# Reading a nanobody's interface with a RelE/ParE toxin

The surface this nanobody covers combines strands bearing glutamates and leucines, a loop carrying a tryptophan, and charged residues on nearby helices. It belongs to a type II toxin-antitoxin system RelE/ParE family toxin from a Microbacteriaceae bacterium. Nothing here has been made or tested: structures and outcomes alike are computed.

Target sequence: MLDSPEWTLEWSLKADRQIRKLDKSVVQRVLRKLEWLKQNPNPRELLTELKDNWAGCYRLRIQEYRVILEILEGTHTLLVLEVGHRKDIYSDQ

Starting nanobody: EVQLVESGGGLVQAGGSLRLSCAASGRTDSISLMGWFRQAPGKERTFVARINWYRGSTYYADSVKGRFTISRDNAKNTVYLQMNSLKPEDTAIYYCAARGTDSSGSSRTYWGQGTQVTVSS

In silico complex, binder last:
């Protein structure tokens, strides 16, 4: 029996702009964590769903940084919507 | 900074339809998600539907699935909520919301002023 195929990562234009502004060491940590996530056949189990306001979106935590993403089951895709420091991602508090 | 203007609310009989519109202006290139929330009297504001600004993927609350459709017009920076088969339980103030970025680069949810939808039995 073959293993489940790896998930495809896709980046929104907003997320692409955001990651380009991060320090290189932070970018490397974020990319390593995303690589780890996409290798899991059930990535939803490794994520926290965003509460109350934006249902159907998920959070991945990397130290003080956050990735906000959507899981597109039909195309086996993890779509990165936002990436940034938690103070920038949760500024609505 | 994103400004949102809703329209389309009103009074309608059960089983009827309404279409809400929300036009976005300002830093619209920073928007990742737009959507609709609603608040009935004496209750918390709750999620209704949202659309991804990049791929157009949608997500609906279970209570509206099959009856409501969110869509967008890319050229006008506008989202719509088509509400069919309306029930008295859908009575609420409907708020447009956008997740965008403020001038400091932080993600924020921007809210419209709301539009009243009243469904009579």
């Amino acid at each position: 029996m073959l293993d489940s195929p790896e998930w495809t990562l896709e980046w929104s234009l907003k997320a692409d702009r955001q990651i380009r502004k991060l320090d290189k060491s932070v970018v490397q940590r974020v990319l390593r964590k995303l690589e780890w996530l996409k290798q899991n056949p059930n990535p939803r189990e490794l994520l926290t769903e965003l509460k109350d306001n934006w249902a159907g979106c998920y959070r991945l935590r990397i130290q003080e940084y956050r990735v906000i993403l959507e899981i597109l089951e039909g195309t086996h895709t993890l779509l990165v919507l936002e990436v940034g420091h938690r103070k920038d991602i949760y500024s609505d508090q | 900074e994103v400004q949102l203007v809703e329209s389309g609310g009103g009074l309608v009989q059960a089983g009827g339809s309404l279409r809400l519109s929300c036009a976005a202006s300002g830093r619209t290139d920073s928007i990742s998600l737009m959507g609709w929330f609603r608040q009935a009297p004496g209750k918390e504001r709750t999620f209704v539907a949202r659309i991804n600004w990049y791929r157009g993927s949608t997500y609906y609350a279970d209570s509206v699935k099959g009856r409501f459709t969110i869509s967008r017009d890319n050229a006008k920076n506008t989202v719509y909520l088509q509400m069919n088969s309306l029930k008295p339980e859908d009575t609420a103030i409907y708020y447009c919301a956008a997740r965008g970025t403020d001038s400091s680069g932080s993600s924020r949810t921007y809210w419209g002023q709301g539009t009243q939808v009243t469904v009579s039995s």

Numbering runs sequentially along each chain, without an antibody scheme. Each step mutates the template, the best design so far. Mutations are always in the binder, and the residues they contact are the target's.

## 1. Arg50Met/Ser107Gly

Problem: Arg50 in CDR2 salt-bridges target Glu70, packs on Trp54 and hydrogen-bonds the Ala55 and Gly56 backbone. Ser107 in CDR3 contacts Glu82, Asp88, Ile89 and Ser91. What is the expected outcome of Arg50Met/Ser107Gly?

Solution: Probably much weaker binding, with no reliable pose. Both mutations remove polar groups, and either could be responsible.

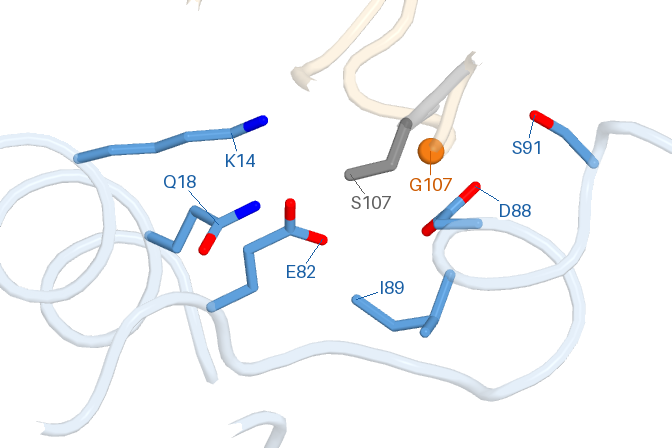
Ser107Gly overlaid on the template's pose, old side chain gray and new orange, with target residues including Glu82 and Asp88 in blue. Each close-up shows one of several predicted models, with close polar atoms joined by dashes; the text follows the consensus of the predictions, so the two can differ.

## 2. Gly35Leu

Problem: Gly35 in CDR1 only grazes target Trp54. What does Gly35Leu do to affinity?

Solution: It is predicted to raise it, and this becomes the template. Leucine packs against target Asn53, plausibly filling space that glycine leaves empty. Binder Phe37 gains Asp52 and Asp29 gains a salt bridge to Arg17, although some packing on Trp54 disappears.

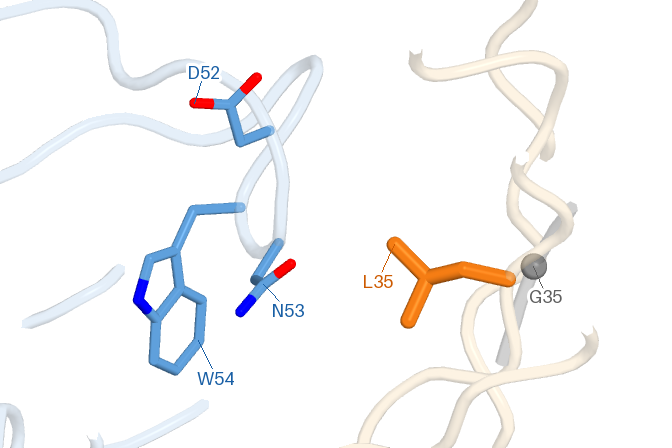
Gly35Leu beside target Asp52, Asn53 and Trp54.

## 3. Ser57Leu/Arg108Glu

Problem: Ser57 in CDR2 hydrogen-bonds target Glu70, while Arg108 in CDR3 brushes Ser91 and Asp92. Should we worry about Ser57Leu/Arg108Glu?

Solution: Yes, predicted binding worsens sharply, and the pose becomes uncertain. Leucine cannot keep the hydrogen bond, and glutamate might repel Asp92.

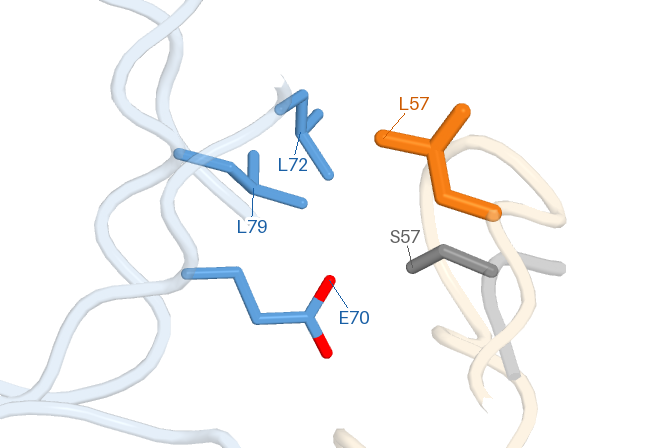
Ser57Leu near target Glu70, Leu72 and Leu79.

## 4. Arg99Gln

Problem: Arg99 in CDR3 packs on target Trp54, salt-bridges Glu82 and Asp92, and hydrogen-bonds the Ile89 backbone. What should we expect from Arg99Gln?

Solution: Probably greatly diminished binding, with no dependable pose. Neutral glutamine cannot form salt bridges, which this particular template may rely on.

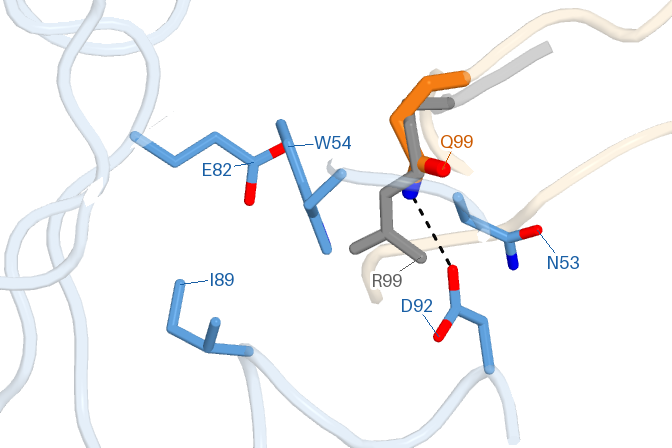
Arg99Gln among target Trp54, Glu82, Ile89 and Asp92.

## 5. Ser30Glu/Arg50Phe

Problem: Ser30 in CDR1 lightly touches target Lys14; Arg50 holds Glu70 and the Ala55 and Gly56 backbone. How does Ser30Glu/Arg50Phe affect affinity?

Solution: Predicted affinity falls steeply, and no convincing pose emerges. Phenylalanine offers neither charge nor hydrogen bonds, though Glu30 may contribute too.

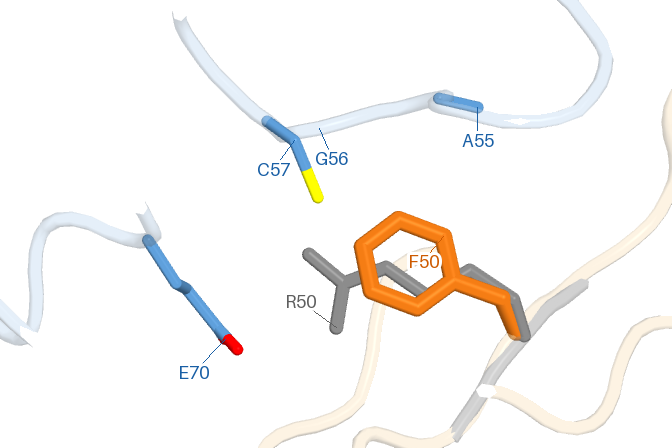
Arg50Phe overlaid on the template's pose near target Ala55, Gly56 and Glu70.

## 6. Arg55Tyr/Arg108Tyr

Problem: Arg55 in CDR2 salt-bridges target Glu10 and lies against Leu72 and Leu79; Arg108 skims Ser91 and Asp92. Might Arg55Tyr/Arg108Tyr wreck binding?

Solution: Yes, binding is predicted to be far worse. Tyr55 keeps only Leu79, and Tyr108 packs on Asp92. Losing the Glu10 salt bridge may matter, as may binder Ser32 losing its bond to Glu82.

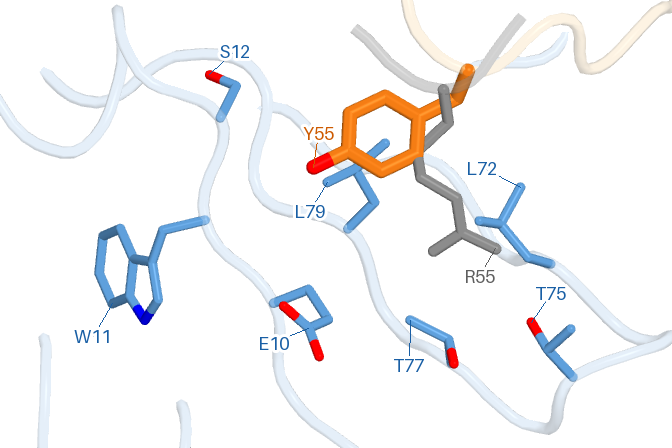
Arg55Tyr beside target Glu10, Leu72 and Leu79.

## 7. Ser57Ile

Problem: Ser57 hydrogen-bonds target Glu70. What is the expected outcome of Ser57Ile alone?

Solution: Probably much weaker binding. Isoleucine reaches target Leu72 but gives up the hydrogen bond. Hydrophobic packing seems poor compensation for depriving a carboxylate of its partner.

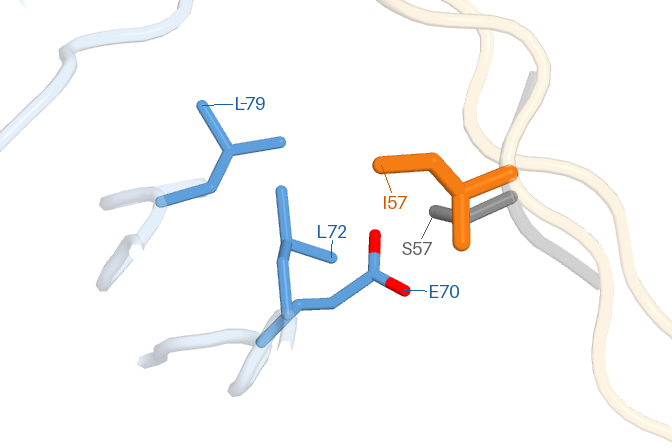
Ser57Ile near target Glu70 and Leu72.

## 8. Tyr54Leu

Problem: Tyr54 in CDR2 rests on target Ser12, Leu13 and Leu79. What does Tyr54Leu do to affinity?

Solution: It lowers predicted affinity greatly, leaving the pose unresolved. Leucine is hydrophobic too, but probably cannot cover this patch as a broad, flat ring does.

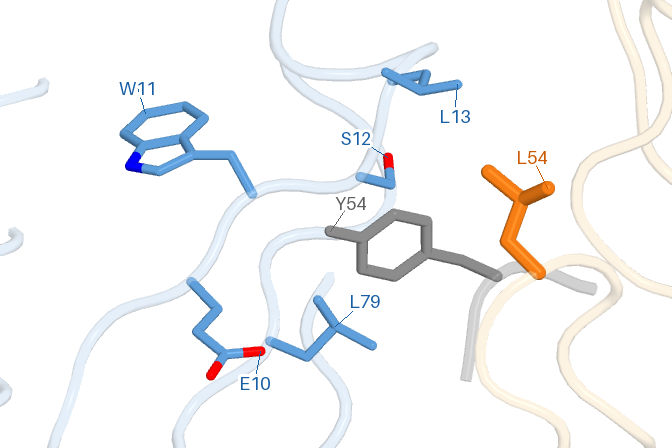
Tyr54Leu against target Ser12, Leu13 and Leu79.

## 9. Leu35Ile/Ser107Gly

Problem: Leu35 packs on target Asn53. Ser107 hydrogen-bonds Lys14, Gln18 and Glu82 and, through its backbone, Asp88 and Ser91. Is Leu35Ile/Ser107Gly cause for concern?

Solution: Yes, modelled binding is far worse, with no trustworthy pose. Glycine removes a hydroxyl and may loosen CDR3, while isoleucine's earlier branching may fit badly.

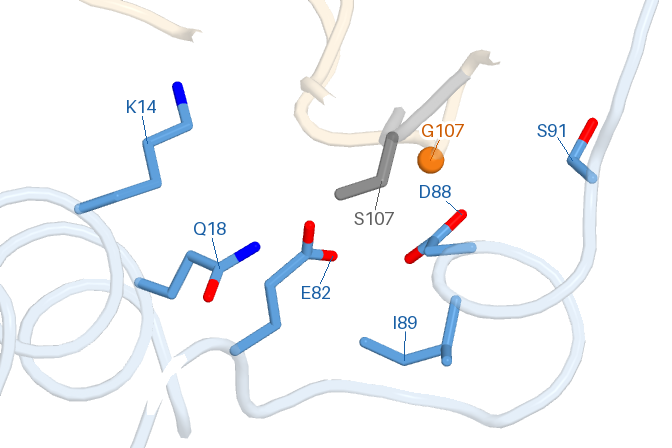
Ser107Gly near target Lys14, Gln18, Glu82 and Asp88.

## 10. Trp53Met/Thr101Ser

Problem: Trp53 in CDR2 has no lasting target contact, and Thr101 in CDR3 just reaches target Lys14. What should we expect from Trp53Met/Thr101Ser?

Solution: Probably improved binding, and both mutations enter the template. Met53 still lacks steady contact and Ser101 still only grazes Lys14, so the contacts do not explain the gain.

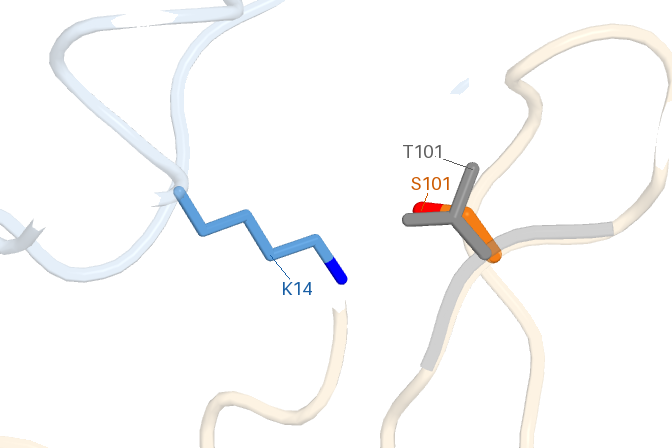
Thr101Ser near target Lys14.

## 11. Ser101Val

Problem: Ser101 sits at the fringe of target Lys14. How does Ser101Val affect affinity?

Solution: Predicted affinity is about unchanged, so serine stays. Valine likewise makes only glancing contact, suggesting that this edge position tolerates small side chains of either polarity.

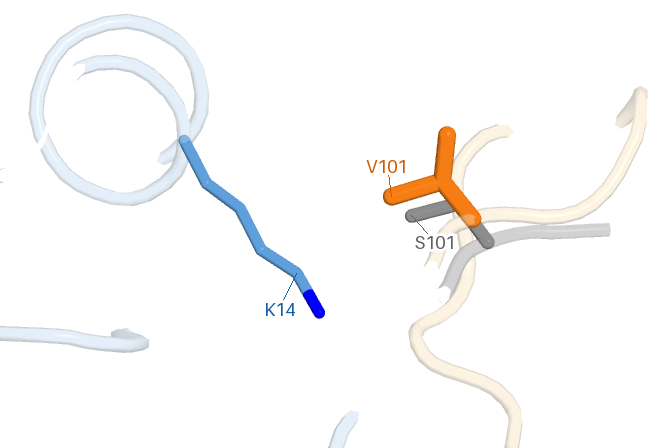
Ser101Val near target Lys14.

## 12. Asp29Ser/Arg55Gly

Problem: Asp29 in CDR1 holds target Arg17 by a salt bridge and a backbone hydrogen bond. Arg55 salt-bridges Glu10, hydrogen-bonds Thr75 and packs on Leu72 and Leu79. Should we worry about Asp29Ser/Arg55Gly?

Solution: Yes, binding is predicted to worsen. Ser29 hardly meets Arg17, and Gly55 keeps no steady contact. Either lost charge pair could account for the decline.

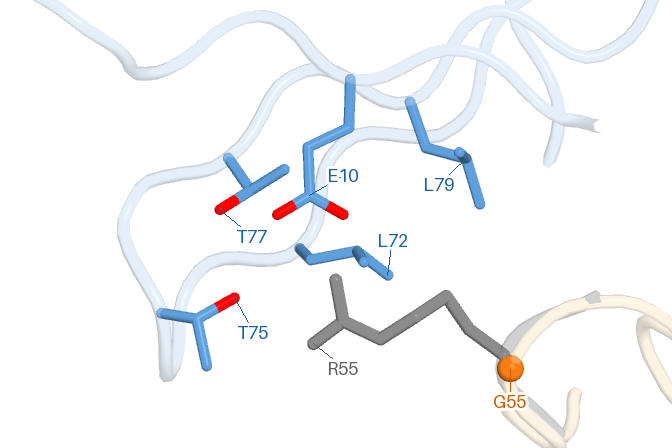
Arg55Gly near target Glu10, Leu72, Thr75 and Leu79.

## 13. Ser30Tyr/Gly100Leu

Problem: Ser30 and CDR3's Gly100 both hydrogen-bond target Lys14 through their backbones. What is the expected outcome of Ser30Tyr/Gly100Leu?

Solution: Probably greatly diminished binding, with no settled pose. Added bulk at either position may keep the backbone from approaching the lysine.

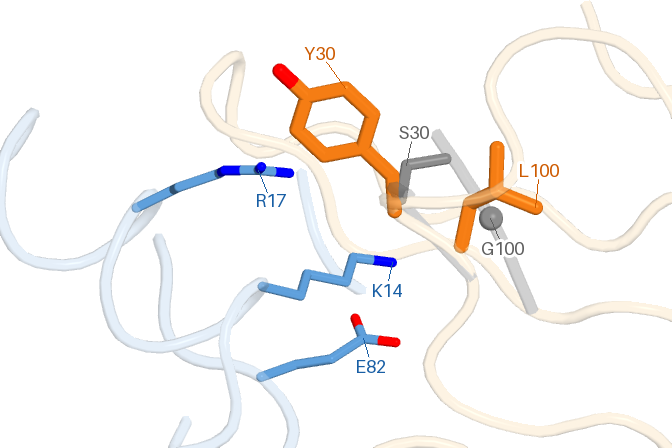
Ser30Tyr/Gly100Leu overlaid on the template's pose near target Lys14, Arg17 and Glu82.

## 14. Leu35Asp

Problem: Leu35 lies against target Asn53. What does Leu35Asp do to affinity?

Solution: Predicted affinity drops sharply, and the pose is uncertain. Aspartate probably brings an unwelcome negative charge into a space suited to nonpolar packing, close to target Asp52.

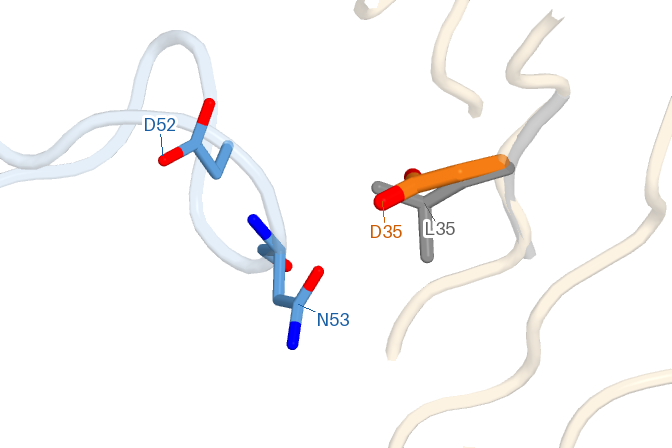
Leu35Asp overlaid on the template's pose beside target Asp52 and Asn53.

## 15. Ser32Gln/Gly100Trp

Problem: Ser32 in CDR1 hydrogen-bonds target Glu82, and the Gly100 backbone bonds Lys14. Could Ser32Gln/Gly100Trp harm binding?

Solution: Yes, predicted binding is far worse. Gln32 trades Glu82 for Ser12 and Leu81, Trp100 finds no steady partner, and binder Asp29 loses Arg17. The larger side chains may displace their loops.

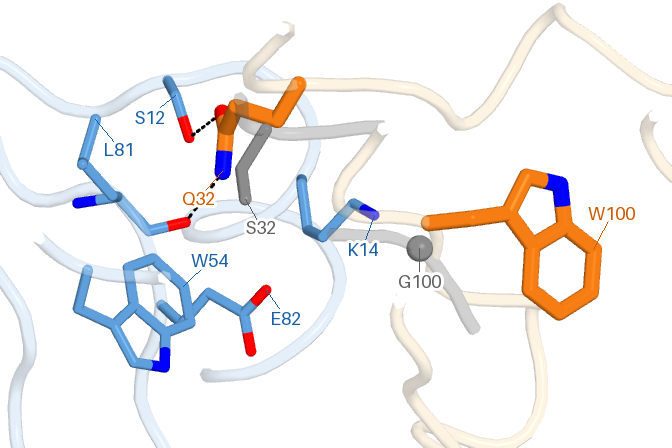
Ser32Gln/Gly100Trp near target Ser12, Lys14, Leu81 and Glu82.

## 16. Ser30Ala/Arg50Met

Problem: Ser30's backbone bonds target Lys14, while Arg50 engages Glu70 and the Ala55 and Gly56 backbone. What should we expect from Ser30Ala/Arg50Met?

Solution: Probably much weaker binding, without a credible pose. Alanine could preserve a backbone bond, so suspicion falls on losing the arginine, although that change is never tested alone.

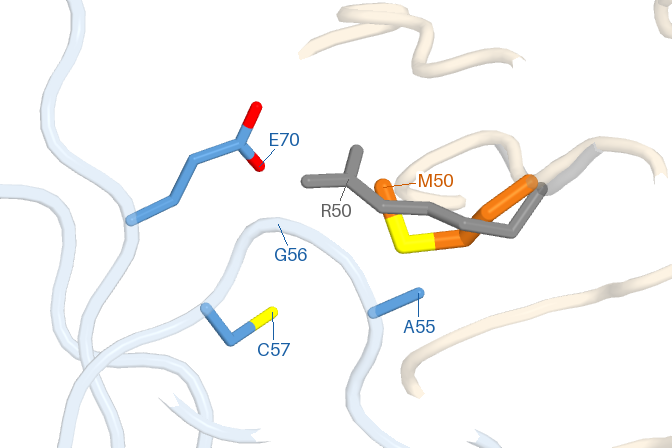
Arg50Met overlaid on the template's pose near target Ala55, Gly56 and Glu70.

## 17. Ser57Thr

Problem: Ser57 offers its hydroxyl to target Glu70. How does Ser57Thr affect affinity?

Solution: It leaves predicted affinity much the same, so the template stands. Threonine keeps the Glu70 bond and adds packing on Leu72. Set beside isoleucine, this suggests that the hydroxyl matters more than the packing.

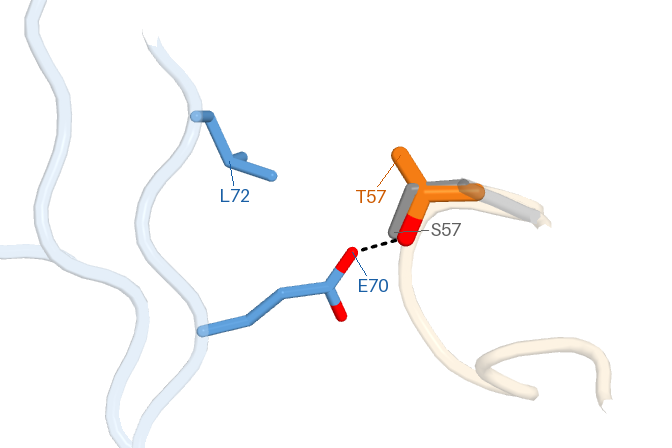
Ser57Thr beside target Glu70 and Leu72.

## 18. Met34Leu/Arg99Gln

Problem: Met34 in CDR1 makes no steady target contact. Arg99 now packs on target Trp54, bonds the Ile89 backbone and salt-bridges Asp92. Should we worry about Met34Leu/Arg99Gln?

Solution: No, binding is predicted to improve, and both mutations join the template. Gln99 keeps only Trp54, and Leu34 has no lasting contact. Binder Ser32 gains packing on Trp54 and Ser101 bonds Lys14, while Asp29 loses its salt bridge.

The contacts do not explain the contrast with step 4. Leu34 or the step 10 mutations may change what position 99 needs; Arg99 has already lost its Glu82 salt bridge before this step.

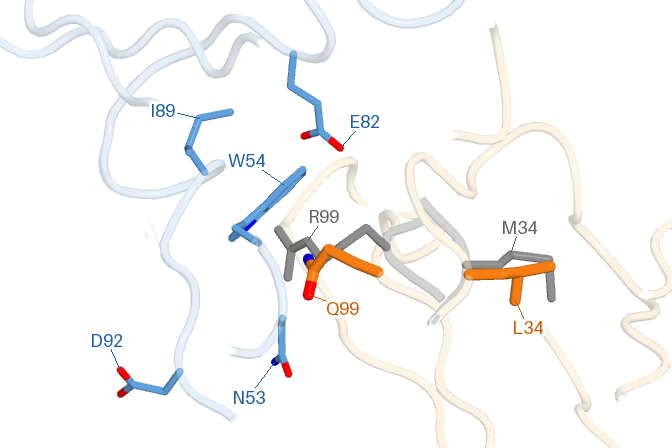
Met34Leu/Arg99Gln near target Trp54, Glu82, Ile89 and Asp92.

## 19. Gln99Val

Problem: Gln99 packs on target Trp54. What is the expected outcome of Gln99Val?

Solution: Probably diminished binding, so glutamine stays. Valine touches both Asn53 and Trp54, but binder Ser32 loses its packing on Trp54 and Leu33 loses Cys57. A short, branched side chain may seat the neighboring loop less well.

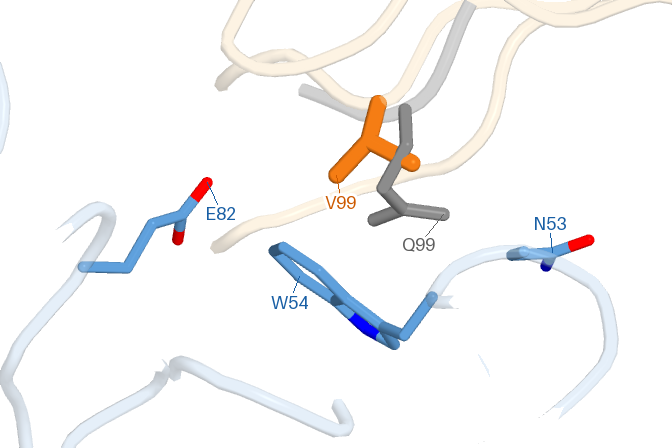
Gln99Val beside target Asn53, Trp54 and Glu82.

## What this target wants

The best design comes from step 18 and carries Met34Leu/Gly35Leu/Trp53Met/Arg99Gln/Thr101Ser. It is predicted to bind far better than the start, with a confidently modelled interface.

Final nanobody: EVQLVESGGGLVQAGGSLRLSCAASGRTDSISLLLWFRQAPGKERTFVARINMYRGSTYYADSVKGRFTISRDNAKNTVYLQMNSLKPEDTAIYYCAAQGSDSSGSSRTYWGQGTQVTVSS

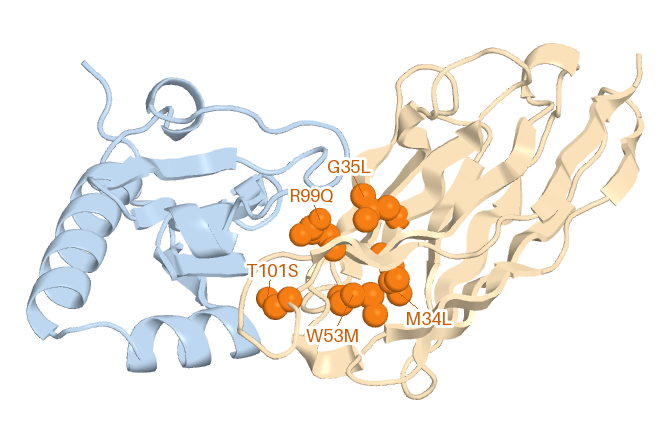
The final complex, target pale blue and binder pale orange, with side chains that differ from the start as orange spheres.

The predictions favor polar partners for the target's glutamates: Arg50, Asn52 and a hydroxyl at binder position 57 for Glu70, Arg55 for Glu10, and Ser32 for Glu82. They favor binder Tyr54's ring over target Leu13 and Leu79, and Leu35 against Asn53. Binder Leu33 and Gln99 pack on target Trp54, though glutamine is favored only in the later sequence background. Ser107 holds the target's Asp88 and Ile89.

The predictions discourage purely hydrophobic side chains at binder positions 50 and 57, leucine at 54 and aspartate at 35. Bulk at 30, 32 or 100 and glycine at 107 also look risky. Evidence for those four positions, and for 50 and 55, comes only from paired mutations.